# Side-chain substitutions in an antibody Fv directed at the ATP synthase epsilon chain

The site on the ATP synthase epsilon chain from Mollicutes poses a mixed chemical problem. It consists largely of loops in which aliphatic side chains sit among polar and charged ones, so a binder must cover hydrophobic surface while satisfying exposed backbone and nearby charges. All structures and binding effects described here are computed estimates and would require confirmation by experiment.

Target sequence: MSIKLKIVTPNGIFIDSKEVEIINVKTIDGDMGILKNMAPFTTALKISQLNFRTNTKTTYLHINGGIMEVTQQECKIITEGLNLVDQHGNILSTPDKFE

Starting Fv: VH: EVQLVESGGGLIQPGGSLRLSCAASGLTFSKNAMSWVRQAPGKGLEWVSVIFVDGKTDYADSVKGRFTISRDNSKNTLYLQMNSLRAEDTAVYYCARLIYHFSSWGQGTLVTVSS VL: DIQMTQSPSSLSASVGDRVTITCQASQDISDYLNWYQQKPGKAPKLLIYDADTLQTGVPSRFSGSGSGTDFTFTISSLQPEDIATYYCQQGDRLPYTFGQGTRLEIK

Predicted starting complex, target first:
Amino acid sequence: MSIKLKIVTPNGIFIDSKEVEIINVKTIDGDMGILKNMAPFTTALKISQLNFRTNTKTTYLHINGGIMEVTQQECKIITEGLNLVDQHGNILSTPDKFE
Amino acid sequence: EVQLVESGGGLIQPGGSLRLSCAASGLTFSKNAMSWVRQAPGKGLEWVSVIFVDGKTDYADSVKGRFTISRDNSKNTLYLQMNSLRAEDTAVYYCARLIYHFSSWGQGTLVTVSS
Amino acid sequence: DIQMTQSPSSLSASVGDRVTITCQASQDISDYLNWYQQKPGKAPKLLIYDADTLQTGVPSRFSGSGSGTDFTFTISSLQPEDIATYYCQQGDRLPYTFGQGTRLEIK
């Protein structure tokens, strides 16, 4: 089962509609795993590392805070900036669009 | 297309110093982590050093304290300053872009450390 | 440090043969295992990343599998242009480490 992920930065849409299995985030209300068909909610994200999983592949991002809106079918994140990182937080790139 | 071109290799005596350069094009250089990887003649590949986007660096134990990785984002150039060179540092030195894996490689530059 | 052990160190095979190379990590590296091809006098070329994902432009006869500590690289039908040395590499943690390489020759 997958949820659609959208991530927007000041430089534009980083991810438009990517199907992912789970998004793991750190929010002001605690750490959360975002899945399909959750009850809708909105929360603020900490300046923190998040990850999302597609099949067996995990992508790690460091985000500069933001707002997350979750619906049953979509997770939308609006952030002031992000970096692509490895699982240890080393900054690999600062892309405008996810490739 | 990403292009990486190394230069600065040559013959040097043990204890000497040498600076390698890697000119990069086809990418936003300042927004990418970069690495040096070497290969001794007839041998396998050995990771040497990395510089991340925020300037953090790391080194293989075999070169710590002797080699310094750096970059000049205004010139799209990666550097490796090699001091106190030893015979075991003889290798072809490659620069590579690091995005979870080494996706792009230069052609390499040969460093020979010999009396 | 994570040691990467490749088997075999060299092999000879005929055009059309199925070729298999294995790589073992000394610690669990999840699927952060990459495979490179290096032809004589050339830089390495990435073929497979994250254990099983083909790099763009790589022929479909190349494949990879595995997770954890045991990984396999396969050429389904060997071609003359596949003469090269093949390396595995773990990208899980610093220092990044490579296997010792497998030299592949055509009979």

HC and LC denote the binder's heavy and light chains, and each chain is numbered sequentially. Every mutant is compared with the parent sequence, the best design up to that point.

In the starting model, HC Lys31, Ala33 and Val53 form backbone-to-backbone hydrogen bonds with target Thr94, Leu92 and Ile91, respectively. LC Asp31, Asp50 and Asp52 surround target Lys57, and LC Asp92 hydrogen-bonds to target Gln87 and His88.

## HC Thr28→Pro, Leu98→Phe, Ile99→Leu and Tyr100→Asp

HC Thr28 makes no steady contact. In CDR-H3, Leu98 packs on target Leu92 and Ile99 grazes target Leu84. HC Tyr100 hydrogen-bonds to the backbone of target Tyr60 and Val85 and lies against Leu84, Val85, Asp86 and Leu92. Following these substitutions, the Fv is predicted to bind more strongly, and the mutant becomes the parent sequence.

HC Phe98 and Leu99 both pack on target Leu92, Asp100 only brushes it, and Pro28 makes no steady contact. The tyrosine's hydrogen bonds disappear, as does the packing of LC Tyr32 and Arg93 on target Gln87 and His88. Better enclosure of Leu92 may outweigh these losses, but no single substitution can be credited.

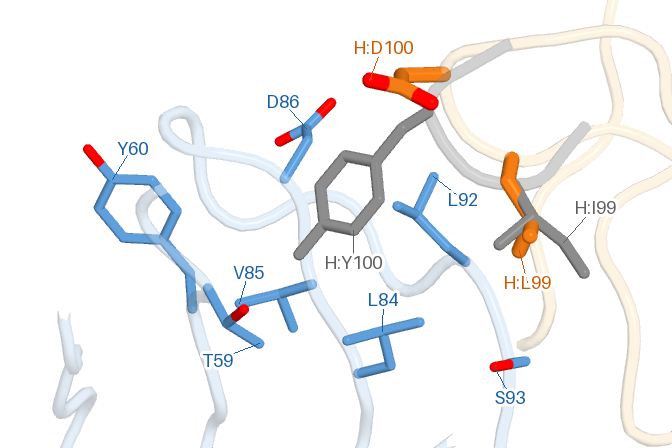
HC Tyr100→Asp and Ile99→Leu near target Tyr60, Leu84, Val85, Asp86 and Leu92, with old side chains gray, new ones orange and target residues blue. Throughout, dashed lines are the polar contacts of just the one model drawn; the text goes by what most predictions agree on, which may be fewer bonds.

## HC Asn32→Arg

HC Asn32, in CDR-H1, lightly touches target Leu92 and Ser93. Applied to the parent sequence, arginine is predicted to be neutral for binding and is not retained. It packs on target Ser93, and HC Phe102 gains contact with target Glu99, but neither addition appears to matter.

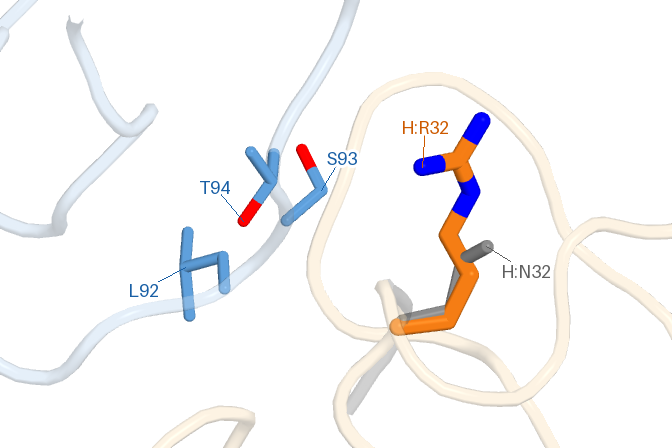
HC Asn32→Arg beside target Leu92, Ser93 and Thr94.

## HC Asn32→Val and Phe52→Met; LC Tyr49→Trp and Asp50→Tyr

HC Asn32 grazes target Leu92 and Ser93, while HC Phe52, in CDR-H2, covers target Asn90, Ile91 and Leu92. LC framework residue Tyr49 brushes target Lys57, with which LC Asp50 forms a salt bridge. The mutant bearing these substitutions falls far below the parent sequence in predicted binding.

HC Val32 remains peripheral and Met52 reaches only target Asn90. LC Trp49 has no steady contact, and Tyr50 packs and hydrogen-bonds with target Lys57 but offers no charge. Loss of the HC aromatic ring and the salt bridge may both contribute, despite restored packing of LC Tyr32 on target Gln87.

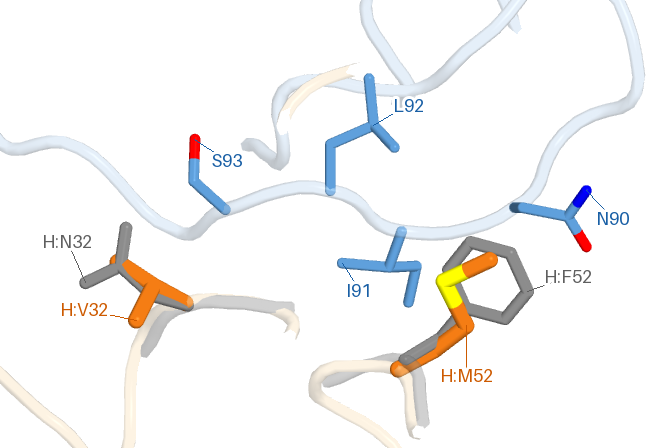
HC Phe52→Met and Asn32→Val along target Asn90 to Ser93.

## HC Lys31→Asn

HC Lys31, in CDR-H1, packs on target Thr94 and pairs with its backbone. With asparagine in place, the Fv is expected to bind as before, and the parent sequence stands. Both interactions persist, suggesting that they do not need the lysine's charge.

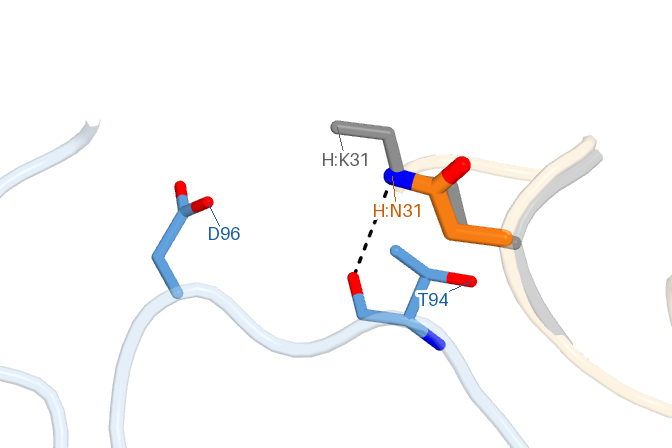
HC Lys31→Asn near target Thr94 and Asp96.

## HC Val53→Phe, Lys56→Met and Leu99→Lys; LC Tyr96→Phe

HC Val53 pairs with the backbone of target Ile91 and packs on Ile91 and Ser93. HC Lys56 hydrogen-bonds to target Asn90, HC Leu99 rests on target Leu92, and LC Tyr96 grazes target Asp86. Together, the substitutions sharply lower predicted affinity.

No reliable binding geometry emerges. Crowding at HC position 53 and a charge beside target Leu92 are plausible causes, though untested individually.

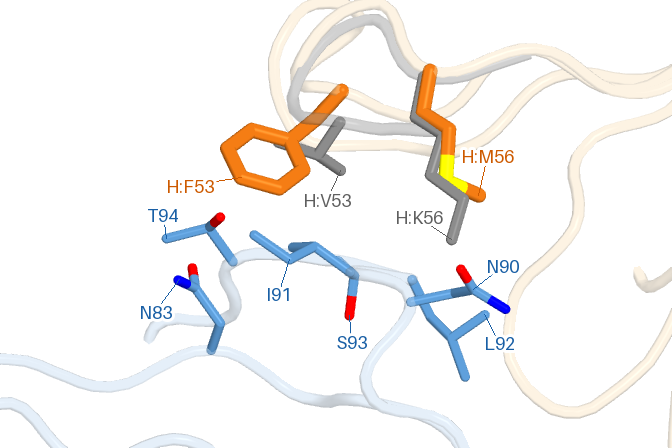
HC Val53→Phe and Lys56→Met laid onto the parent pose, near target Asn90 to Thr94.

## HC Lys31→Tyr, Asn32→Gly and Ala33→Trp; LC Arg93→His

HC Lys31 and Ala33 pair with and pack on target Thr94 and Leu92, respectively. HC Asn32 skims target Leu92 and Ser93, and LC Arg93 skims target His88. Following these substitutions, modelled binding is much weaker.

The Fv cannot be placed with confidence. Tryptophan may not fit where alanine allows the backbones to approach, although the other changes could contribute.

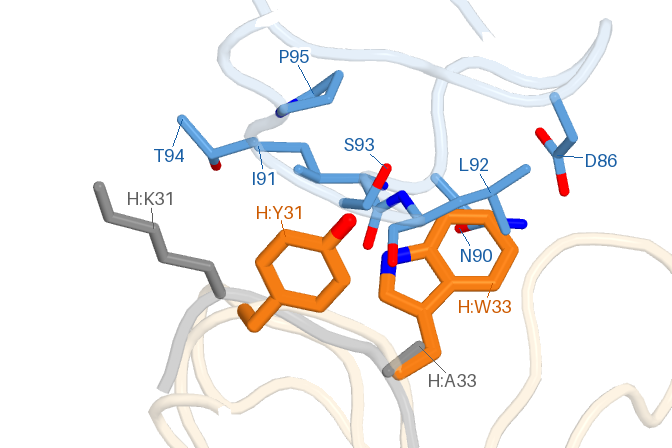
HC Lys31→Tyr and Ala33→Trp laid onto the parent pose, near target Leu92, Ser93 and Thr94.

## HC Lys31→Leu, Asn32→Ser and Val53→Lys; LC Tyr49→Val

HC Lys31 and Val53 bond to the backbone of target Thr94 and Ile91. HC Asn32 lightly contacts target Leu92 and Ser93, and LC Tyr49 grazes target Lys57. This combination is predicted to be strongly detrimental.

The pose is again uncertain. A long, charged side chain against target Ile91 is one possible reason.

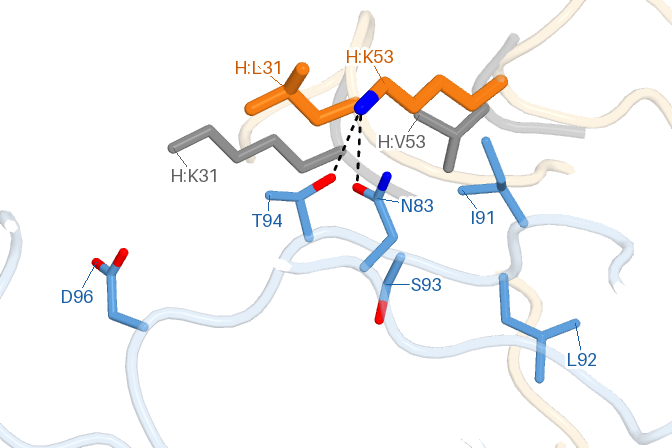
HC Val53→Lys and Lys31→Leu with target Ile91 to Thr94 and Asp96.

## HC Val53→Leu

HC Val53, in CDR-H2, sits against target Ile91 and Ser93. The leucine mutant underperforms the parent sequence in predicted binding. It keeps those contacts and the backbone bond to Ile91, and adds target Leu92, so the contacts do not explain the decline. A compact, β-branched residue may better suit this backbone pairing.

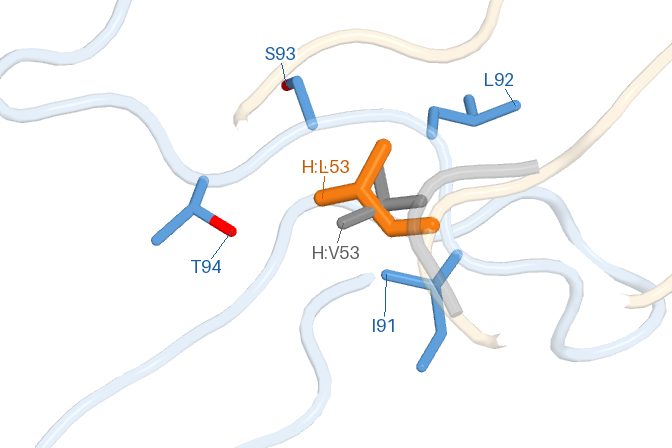
HC Val53→Leu beside target Ile91, Leu92 and Ser93.

## HC Phe52→Leu

HC Phe52 spans target Asn90, Ile91 and Leu92. Once leucine is introduced, the Fv is expected to bind more loosely. Like methionine earlier, it reaches only Asn90, suggesting that an aliphatic side chain cannot replace the broad face of a ring.

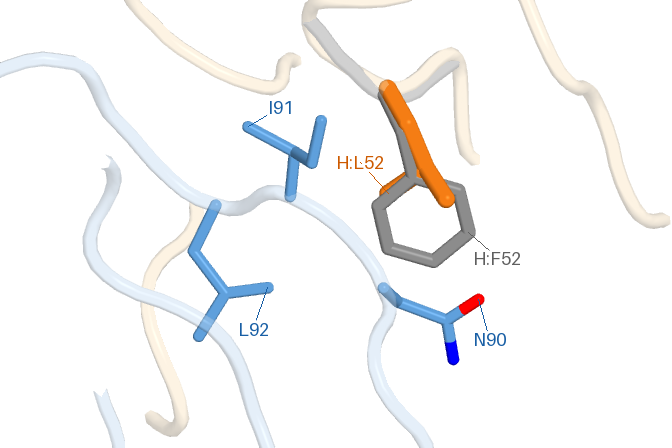
HC Phe52→Leu beside target Asn90, Ile91 and Leu92.

## HC Asn32→Tyr, Val53→Ile and Lys56→Ser; LC Asp92→Arg

HC Asn32 brushes target Leu92 and Ser93, HC Val53 pairs with target Ile91, and HC Lys56 bonds to target Asn90. LC Asp92, in CDR-L3, hydrogen-bonds to target Gln87 and His88. These substitutions greatly reduce predicted affinity.

No dependable pose is obtained. Reversing the LC charge could disrupt the Gln87 interaction, and even isoleucine may be too large at HC position 53, but the effects cannot be separated.

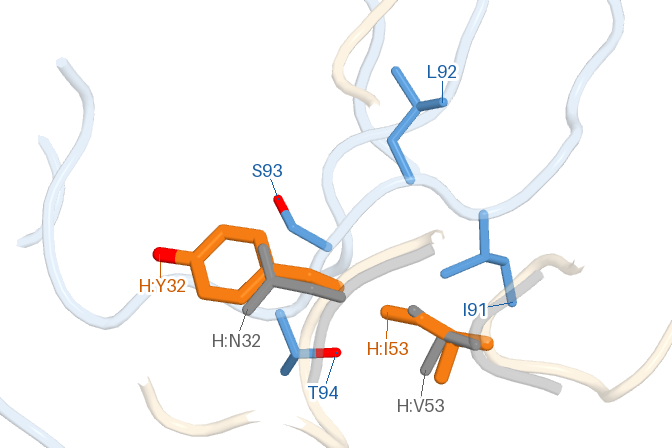
HC Val53→Ile and Asn32→Tyr with target Ile91 to Thr94.

## HC Asp54→Gly and Phe98→Arg; LC Asp31→Asn and Tyr49→Gly

HC Asp54 packs on target Ile91 and HC Phe98 on target Leu92. LC Asp31 lies against target Lys57, which LC Tyr49 grazes. Following these substitutions, the Fv is predicted to bind more weakly.

Neither glycine makes steady contact, while LC Asn31 stays on target Lys57. HC Arg98 leaves target Leu92 to pack and hydrogen-bond with Ser93, and LC Asp92 loses its bonds to target Gln87. New contacts of HC Lys56, HC Asp100 and LC Ser30 with target Asn90, Leu92 and Thr56, respectively, apparently fail to compensate.

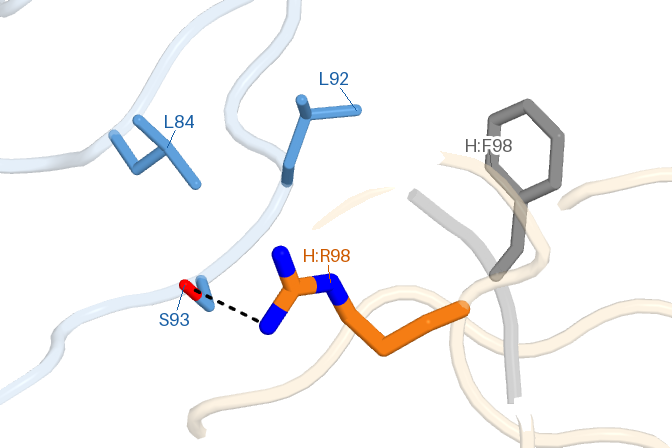
HC Phe98→Arg near target Leu84, Leu92 and Ser93.

## HC Phe52→Trp

HC Phe52 lies across target Asn90, Ile91 and Leu92. Tryptophan is predicted to be beneficial and is carried into the parent sequence. It packs on Asn90 and Leu92 but no longer on Ile91, so the gain does not come from reaching more residues. The larger ring may instead cover this surface more effectively.

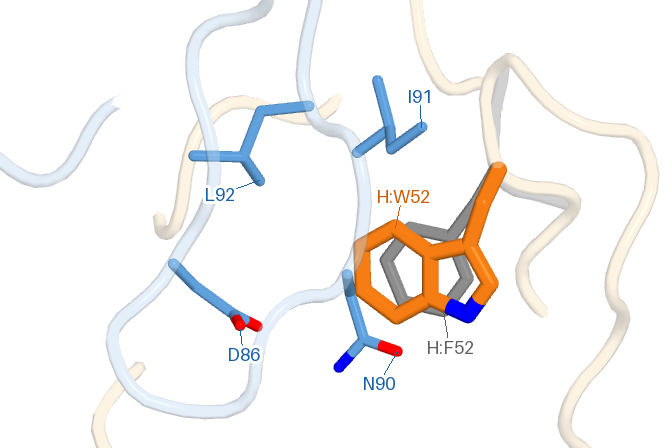
HC Phe52→Trp near target Asp86, Asn90, Ile91 and Leu92.

## HC Val53→Trp

HC Val53 retains its backbone bond to target Ile91 and its packing on Ile91 and Ser93. The mutant bearing tryptophan performs far worse than the parent sequence in predicted binding, and its pose is unresolved. This isolated substitution supports the inference that bulk here obstructs backbone pairing.

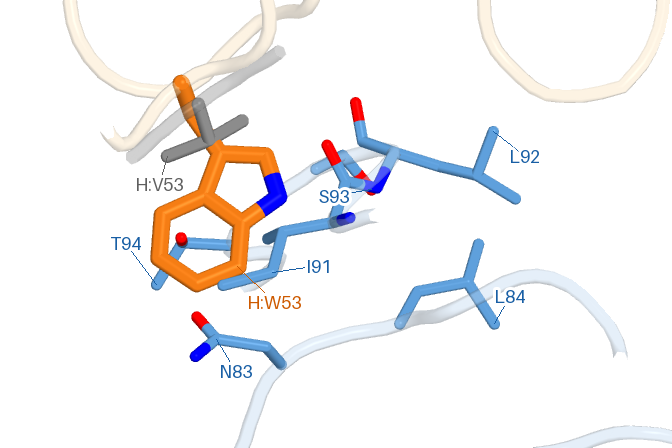
HC Val53→Trp laid onto the parent pose, near target Ile91, Leu92 and Ser93.

## HC Asn32→His and Leu99→Val; LC Asp52→Ser and Asp92→Gly

HC Asn32 grazes target Leu92 and Ser93, and HC Leu99 packs on Leu92. LC Asp52 forms a salt bridge with target Lys57, and LC Asp92 bonds to target Gln87 and His88. With these substitutions, modelled binding is looser.

The HC contacts persist. LC Ser52 loses target Lys57, and Gly92 keeps only a backbone bond to target Gln87, making removal of the carboxylates the likelier cause.

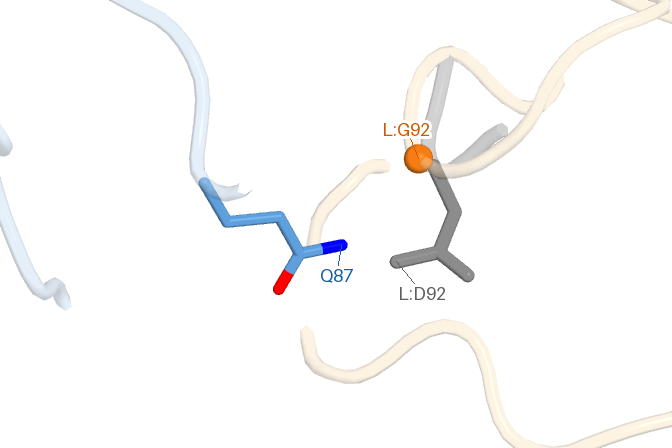
LC Asp92→Gly beside target Gln87.

## HC Lys56→Tyr

In the current parent sequence, HC Lys56 of CDR-H2 has no steady target contact. Tyrosine leaves predicted affinity essentially unchanged and is not retained. It also fails to engage the target, which probably explains the result.

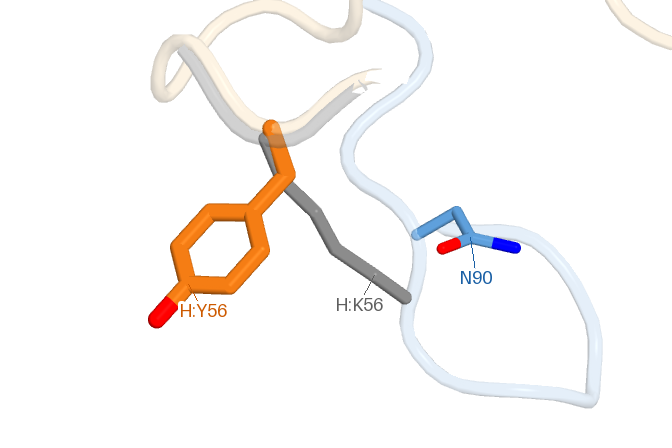
HC Lys56→Tyr near target Asn90.

## HC Phe98→Tyr and Leu99→Val; LC Asp31→Ala and Asp50→Leu

HC Phe98 and Leu99 pack on target Leu92. LC Asp31 forms a salt bridge with target Lys57, while LC Asp50 packs on it and makes a backbone hydrogen bond. Following these substitutions, the Fv is predicted to bind about as strongly as before, so the parent sequence stands.

HC Tyr98 keeps target Leu92, whereas Val99 only grazes Leu84 and Leu92. LC Ala31 loses target Lys57, but Leu50 packs on it and LC Thr53 gains a hydrogen bond to it. The lysine apparently does not need every surrounding carboxylate.

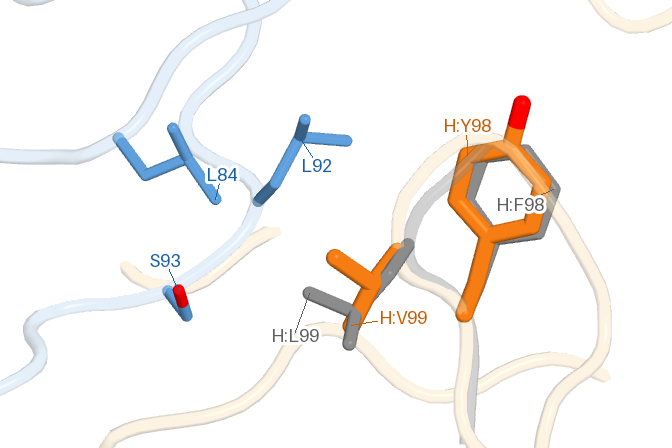
HC Leu99→Val and Phe98→Tyr near target Leu84, Leu92 and Ser93.

## HC Lys56→Phe

HC Lys56 remains free of steady target contacts. Phenylalanine is predicted to be neutral and is not kept. Like tyrosine, it finds no lasting partner, consistent with a peripheral position.

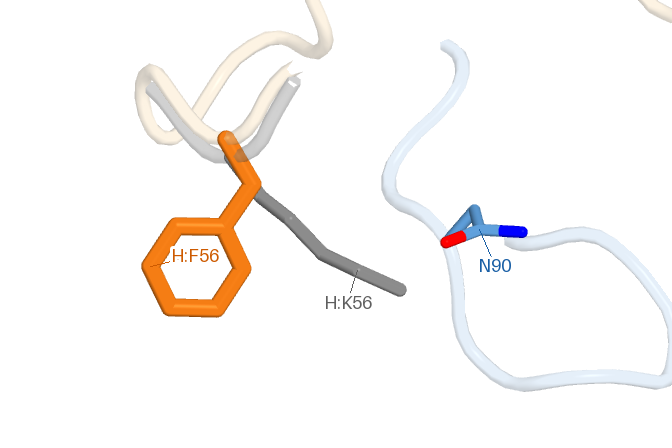
HC Lys56→Phe near target Asn90.

## LC Asp31→Tyr

LC Asp31, in CDR-L1, forms a salt bridge with target Lys57. The tyrosine mutant outperforms the parent sequence in predicted binding and is adopted.

LC Tyr31 packs on target Lys57 and hydrogen-bonds to the backbone of target Thr58, while LC Thr53 gains a bond to Lys57. The ring probably covers the lysine's aliphatic stem, leaving LC Asp52 to balance its charge.

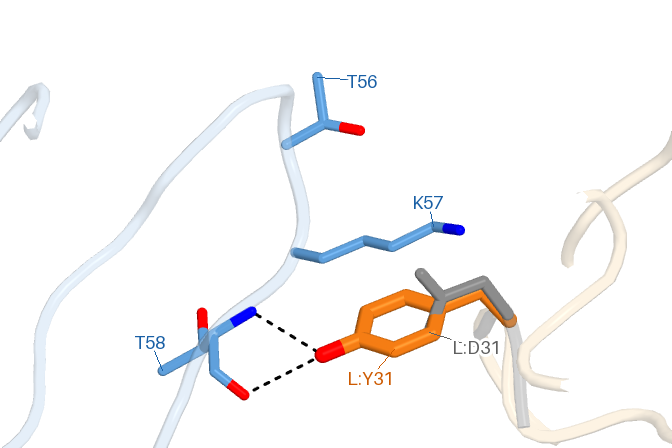
LC Asp31→Tyr beside target Thr56, Lys57 and Thr58.

## The resulting design

The best design overall carries HC Thr28→Pro, Phe52→Trp, Leu98→Phe, Ile99→Leu and Tyr100→Asp, together with LC Asp31→Tyr. Its interface is modelled with confidence, and its predicted binding is far better than that of the starting Fv.

Final Fv: VH: EVQLVESGGGLIQPGGSLRLSCAASGLPFSKNAMSWVRQAPGKGLEWVSVIWVDGKTDYADSVKGRFTISRDNSKNTLYLQMNSLRAEDTAVYYCARFLDHFSSWGQGTLVTVSS VL: DIQMTQSPSSLSASVGDRVTITCQASQDISYYLNWYQQKPGKAPKLLIYDADTLQTGVPSRFSGSGSGTDFTFTISSLQPEDIATYYCQQGDRLPYTFGQGTRLEIK

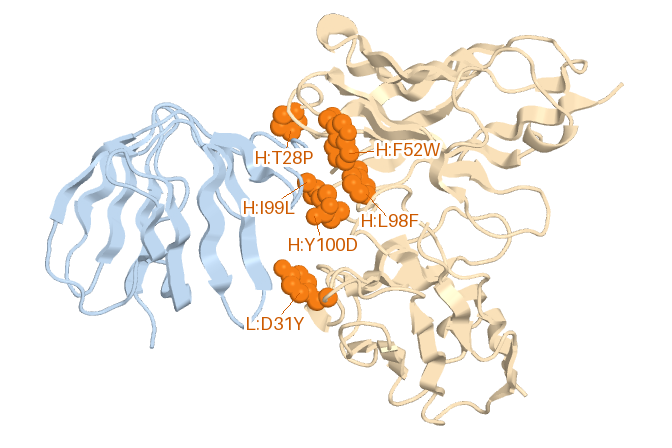
The whole final complex, with the target pale blue, the binder pale orange and side chains that differ from the start as orange spheres.

## What the predictions favor at this site

The predictions favor backbone pairing of HC positions 31, 33 and 53 with target Thr94, Leu92 and Ile91. Valine is preferred at position 53, and alanine is the safer choice at 33. Target Leu92 appears to suit hydrophobic cover, with an aromatic residue at HC 98 and an aliphatic one at 99. HC position 52 favors a large ring, with tryptophan best among those tried, although in the final model it packs only on target Asn90. HC positions 31, 32 and 56 accept the single substitutions tested without gain.

Around target Lys57, the models favor packing and hydrogen bonding by LC Tyr31 alongside a salt bridge from LC Asp52. LC Asp92 is worth keeping for target Gln87 and His88, although neither aspartate is tested alone. HC Asp100 lies near the like charge of target Asp86, and its own contribution is unknown.

The predictions argue against enlarging HC Val53 or replacing the ring at HC 52 with an aliphatic chain. With less certainty, they also disfavor bulk at HC 33, positive charge at HC 98 or 99, and removal of the carboxylates at LC 52 and 92.